# A nanobody against a charged cupin surface

Charged side chains are comfortable in water, so a binder that covers them must replace the water with suitable partners while keeping like charges apart. This site on a cupin from Planctomycetota poses that problem, with acidic and basic residues interspersed along its strands and loops.

Target sequence: MAGVGTKKVFEDDLISVWHMDLEPGEEVGQHTHKRDYVVRIVAGATLEVFGPEGESLGTVDFEAGGAVSFRIDGDQITADRPGYPVVPATHNARNVGTTTFREVLIEFKT

Starting nanobody: QVQLVESGGGLVQAEGSLRLSCLVSGDDFSDDNVGWYRQAPGKQREFVARIDEDDNPYYADSVRGRFTISKDNSKKTLYLQMGSLQPEDTAVYYCRLVSDDEYWGQGTQVTVSS

Modelled complex:
Amino acid sequence: MAGVGTKKVFEDDLISVWHMDLEPGEEVGQHTHKRDYVVRIVAGATLEVFGPEGESLGTVDFEAGGAVSFRIDGDQITADRPGYPVVPATHNARNVGTTTFREVLIEFKT
Amino acid sequence: QVQLVESGGGLVQAEGSLRLSCLVSGDDFSDDNVGWYRQAPGKQREFVARIDEDDNPYYADSVRGRFTISKDNSKKTLYLQMGSLQPEDTAVYYCRLVSDDEYWGQGTQVTVSS
């Protein structure tokens, strides 16, 4: 099962920090979020999200800047931002846009 | 130091096949995220295929069923078998390796004529 990012760049007892870079057409791979996390979008794109059976859950437009926190509640994830759907904790995402997507993801261990 | 050297590009007729190779030196290849990306003239670089650190393959929709990615850890070589090539596959193909850092090769040209 894929990790939550392209490269883990830092880890200690409190957090893990990941970078994720997706070129147009690239997908993360199906992965499971087990811990709360925060994402900062460095370069935005449109991502299509897929549930654990490969079903499309729609697209999300991400713009550079800001941060969004995500909470794990059982098998689901909720965002601390209006307009984000509740999605399965196990999912995949694909860059369906024309620009590189870049994010920094901070995963909390407690 | 890490180096990636692509080879196997060239001119091929439509519906033809090519096999690209990427030789990696200066890194432990077996647990890295490795893949192929391409850039056609006047376009953004786009994803083609990769193998993640757990050896799972991934493909862009445009190449699924036609291209096969594989690797040989003993030779530290990443491969891309390209079949049923079409003119829209014409591009410079780049090898990428992600370990502690991200590394790119210089690219190999693939040209598909009709």

Numbering is sequential along each chain rather than by an antibody scheme. All structures and binding effects here are computed predictions, not laboratory measurements. Each mutant carries one swap in the binder and is compared with the running best, initially the starting nanobody.

## CDR1 and CDR3

D32N replaces a CDR1 aspartate that has no persistent contact with the target. Predicted affinity holds steady. The asparagine finds no partner either, suggesting that this charge matters little here.

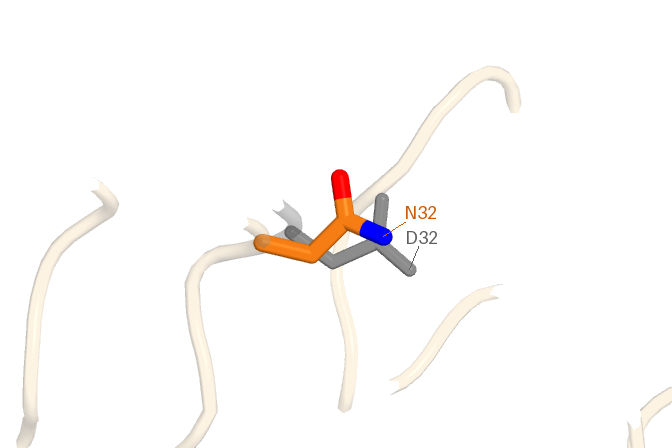
D32N, with no target residue near enough to draw; close-ups show old side chains in gray, new ones in orange and target residues in blue. Each close-up shows one of several predicted models, with close polar atoms joined by dashes; some don't hold up in repeat predictions, and the text doesn't count them.

R96N changes a CDR3 arginine that forms a salt bridge with target E26. Predicted affinity falls sharply, and the mutant cannot be placed reliably on the target. A short, neutral asparagine probably lacks both the reach and the charge to pair with the glutamate.

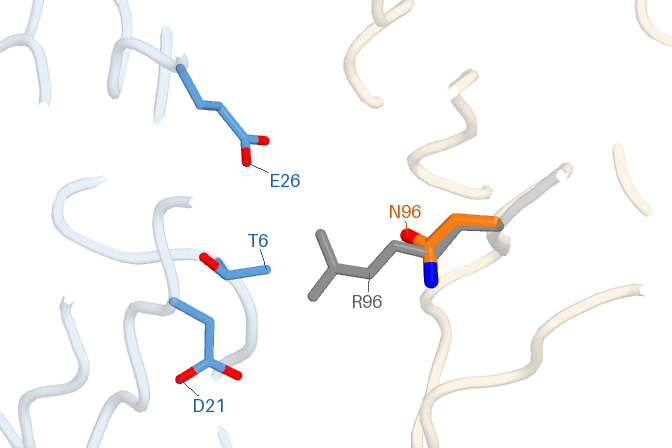
R96N laid onto the earlier design's pose, with target T6, D21 and E26.

D100V alters a CDR3 residue whose backbone hydrogen-bonds to target K7. The swap leaves predicted affinity about the same and is not kept. The valine grazes target V9, while binder V98 loses contact with target T6, so a small gain and small losses may cancel.

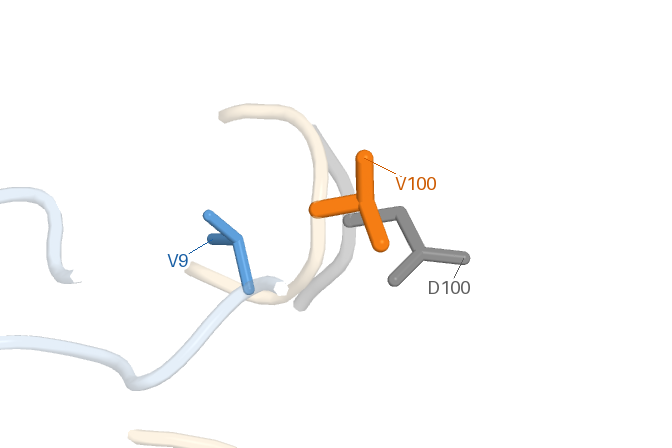
D100V beside target V9, with the old binder laid onto the new pose.

V98Q replaces a CDR3 valine resting against target T6 and K7. It is expected to enhance affinity, and the mutant becomes the running best. The glutamine still lies against K7 and adds a hydrogen bond to target D21, while binder E53 gains a salt bridge with K7. A longer side chain ending in an amide seems to suit this polar patch, since it can reach the carboxylate and donate a hydrogen bond.

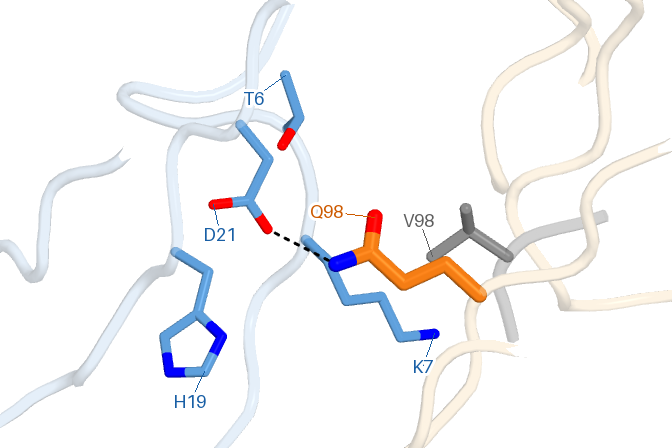
V98Q with target T6, K7, H19 and D21.

## CDR2

Y58M exchanges a tyrosine that sits against target G29. Predicted affinity is essentially unchanged, and the tyrosine stays. Methionine leans on target E27 instead; elsewhere, binder R96 gains a salt bridge with target E26, and binder D61 approaches the like-charged E27. Either bulky side chain apparently serves here.

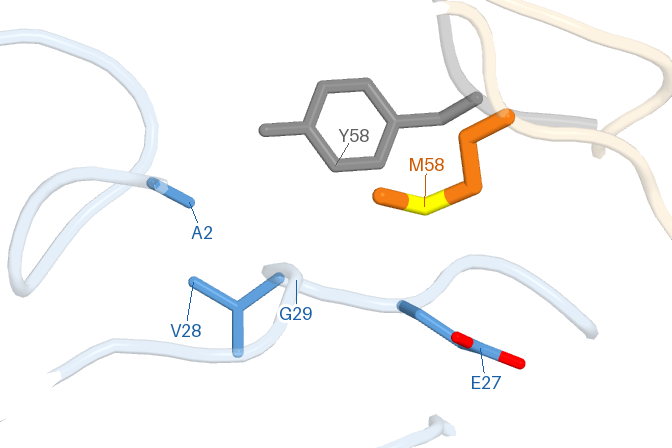
Y58M with target A2, E27, V28 and G29.

R50T replaces an arginine that forms a salt bridge with target E26 and hydrogen-bonds to the backbone of target E27 and V28. A large fall in predicted affinity follows, and no dependable binding position emerges. Threonine is probably too short to reach these partners, and it has no charge to offer E26.

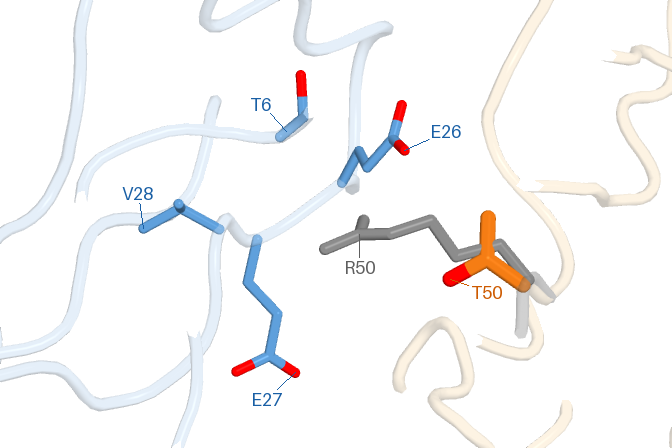
R50T laid onto the earlier design's pose, with target T6, E26, E27 and V28.

Y59G removes a tyrosine in only marginal contact with target E27. This swap is expected to reduce affinity. Glycine keeps that marginal contact, so the interface does not explain the loss. Its flexibility may loosen the strand beside binder Y58.

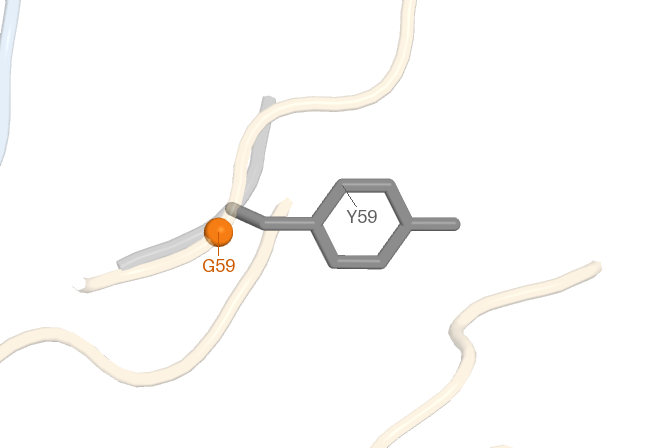
Y59G, with no target residue close enough to draw.

## The CDR3 and CDR2 contact patches

E102Q neutralizes a CDR3 glutamate that forms a salt bridge with target R102. Predicted affinity shows little change, and the swap is set aside. The glutamine only brushes target D21 and R102. Binder R96 gains a salt bridge with target E26, while binder D61 loses one with target R94. Giving up a charge pair may offset any benefit of removing an acid near D21.

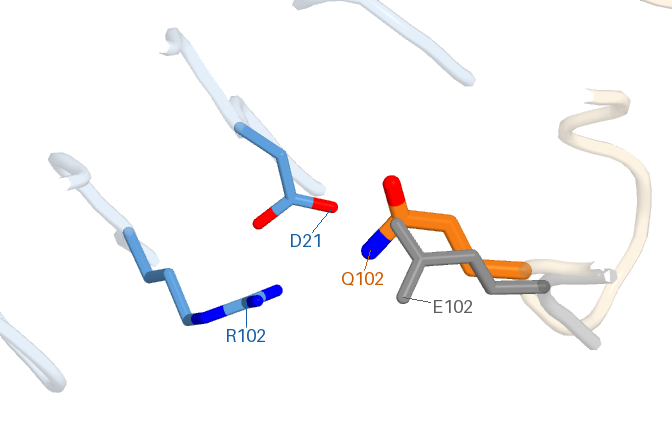
E102Q with target D21 and R102.

R50P changes the CDR2 arginine that engages target E26 and the backbone of E27 and V28. Predicted affinity falls steeply, and the modelled placement is uncertain. Proline could distort the binder's strand, but the similar result with threonine points to loss of the arginine as the shared cause.

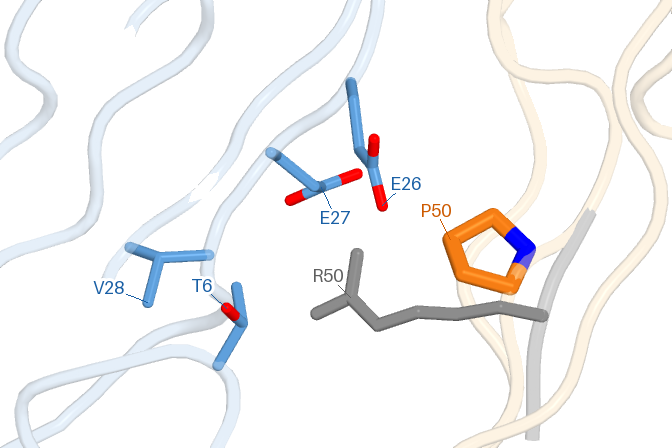
R50P laid onto the earlier design's pose, with target T6, E26, E27 and V28.

D100V is now made alongside Q98, in a design where D100 has no lasting target contact. Predicted affinity rises, and the swap joins the running best. The valine lightly touches target V9 and H19. The aspartate no longer has a hydrogen bond to give up, which may be why a modest nonpolar contact now pays. The same swap can thus fare differently after a neighbor changes.

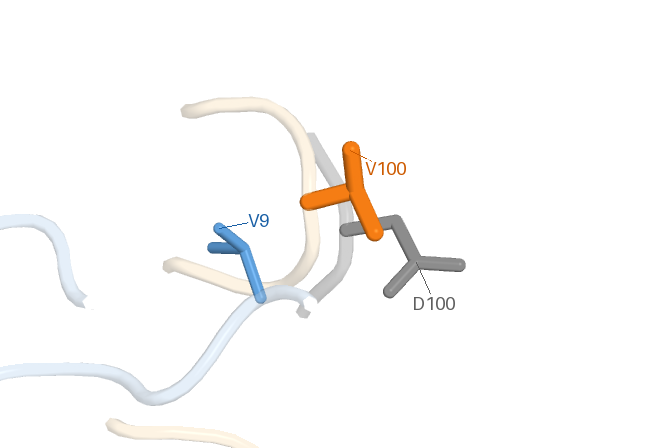
D100V beside target V9.

V100F enlarges that valine, with its light contacts to target V9 and H19. The mutant is expected to have reduced affinity. Phenylalanine presses more fully against V9 but no longer touches H19. The contacts leave the reason unclear, although the ring may fit this spot less well than a compact side chain.

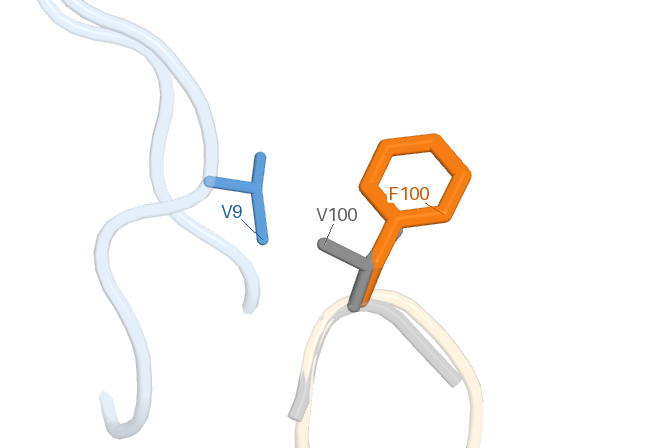
V100F beside target V9.

Y59K puts a positive charge in place of the CDR2 tyrosine that skims target E27. Predicted affinity stays level, so the tyrosine is retained. Lysine also just skims E27, without forming a salt bridge, and binder R64 loses its own bridge to that glutamate. Together with Y59G, this suggests that the position benefits from having a side chain but need not be aromatic.

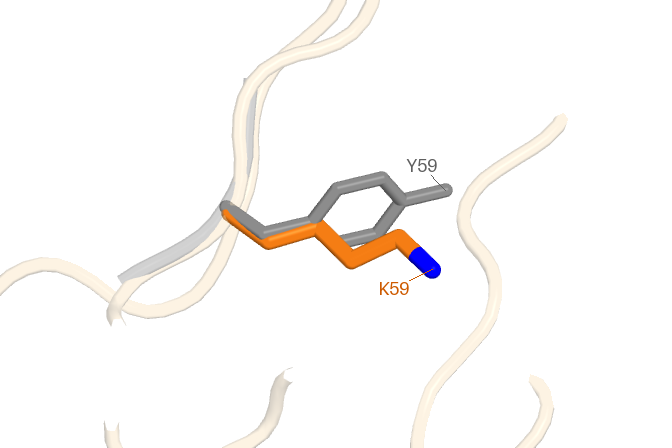
Y59K, with no target residue close enough to draw.

## CDR1 and the base of CDR3

N33T changes a CDR1 asparagine that hydrogen-bonds to the backbone of target T6. Predicted affinity rises, making this mutant the running best. Threonine preserves the hydrogen bond. Salt bridges from binder D32 to target K7 and from binder R64 to target E27 disappear, as does a repulsive approach between binder R96 and target R102. These mixed changes do not clearly explain the gain, though threonine's preference for extended backbone may help.

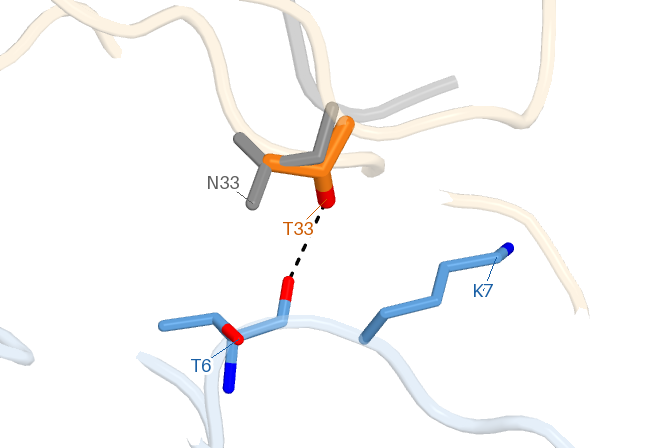
N33T with target T6 and K7.

E102D shortens the binder glutamate, which here pairs with target R102 but lies near the like charges of target D21 and E23. Predicted affinity falls. Aspartate loses the salt bridge yet remains close to D21, and binder Q98 loses its hydrogen bond to D21. These costs appear to outweigh the restored D32 and R64 salt bridges and a contact between binder Y58 and target A2.

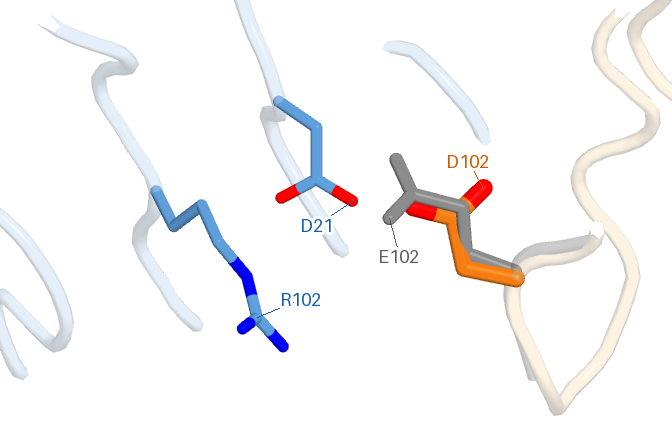
E102D with target D21 and R102.

V34L lengthens a CDR1 residue that makes no consistent target contact. The effect on predicted affinity is negligible, and the valine remains. Leucine also stays out of the interface, which probably explains the tolerance. Elsewhere, binder Y58 meets target A2, and binder D61 nears the like-charged target E27.

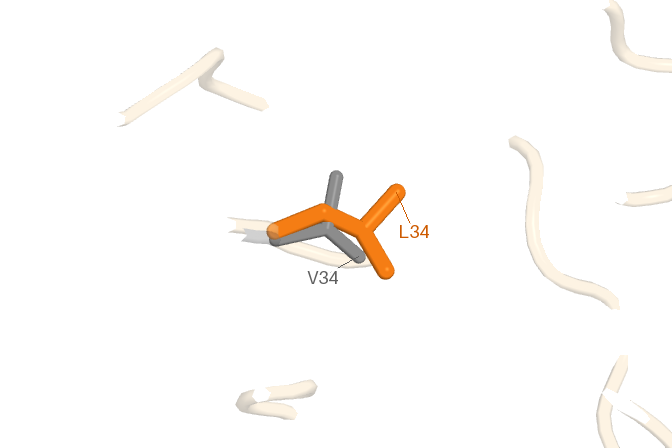
V34L, with no target residue close enough to draw.

E102I puts a nonpolar side chain in place of the glutamate that pairs with target R102 and sits near target D21 and E23. It is expected to enhance affinity and is carried forward. Isoleucine rests against D21, giving up both the salt bridge and the repulsion. Because glutamine brought no gain in an earlier background, the benefit probably comes from closer packing as well as charge removal.

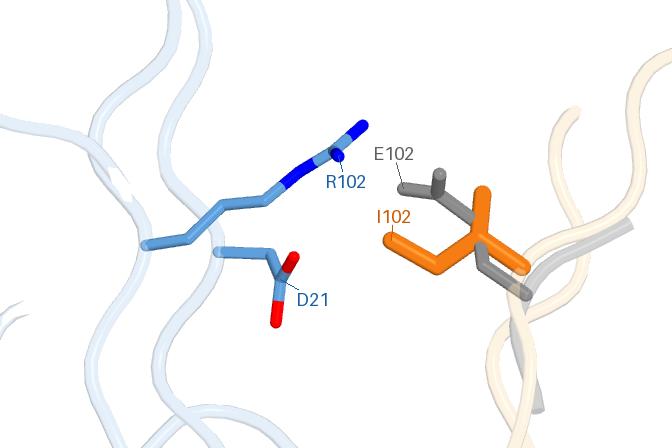
E102I with target D21 and R102.

## What the target wants

The best design overall carries N33T + V98Q + D100V + E102I. Its predicted affinity is far above that of the starting nanobody, and its interface is modelled with confidence.

Final nanobody: QVQLVESGGGLVQAEGSLRLSCLVSGDDFSDDTVGWYRQAPGKQREFVARIDEDDNPYYADSVRGRFTISKDNSKKTLYLQMGSLQPEDTAVYYCRLQSVDIYWGQGTQVTVSS

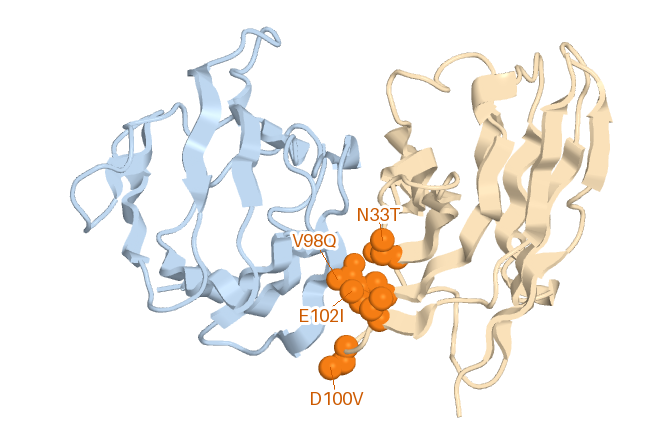
The whole final complex, with the target in pale blue, the binder in pale orange and side chains that differ from the start as orange spheres.

The predictions most strongly favor keeping binder R50 and R96, long, positive side chains that converge on target E26. Binder Y37 also hydrogen-bonds to E26, and binder F47 lies against target G25 and E26 while making a backbone hydrogen bond to P24. Farther out, binder E53, D61 and R64 pair with target K7, R94 and E27, respectively. These framework and outer contacts are not tested by swaps, and several of the outer salt bridges come and go between models.

Around target T6, K7 and D21, the models prefer uncharged binder residues: threonine at 33 and glutamine at 98 for hydrogen bonding, and isoleucine at 102 for packing. With Q98 present, they favor a compact valine at 100, although it holds no firm contact in the final model. Positions 32, 34 and 58 tolerate the alternatives tried. The predictions argue against replacing either central arginine with a short neutral residue, and against glycine at 59, phenylalanine at 100 and an acid, especially aspartate, at 102.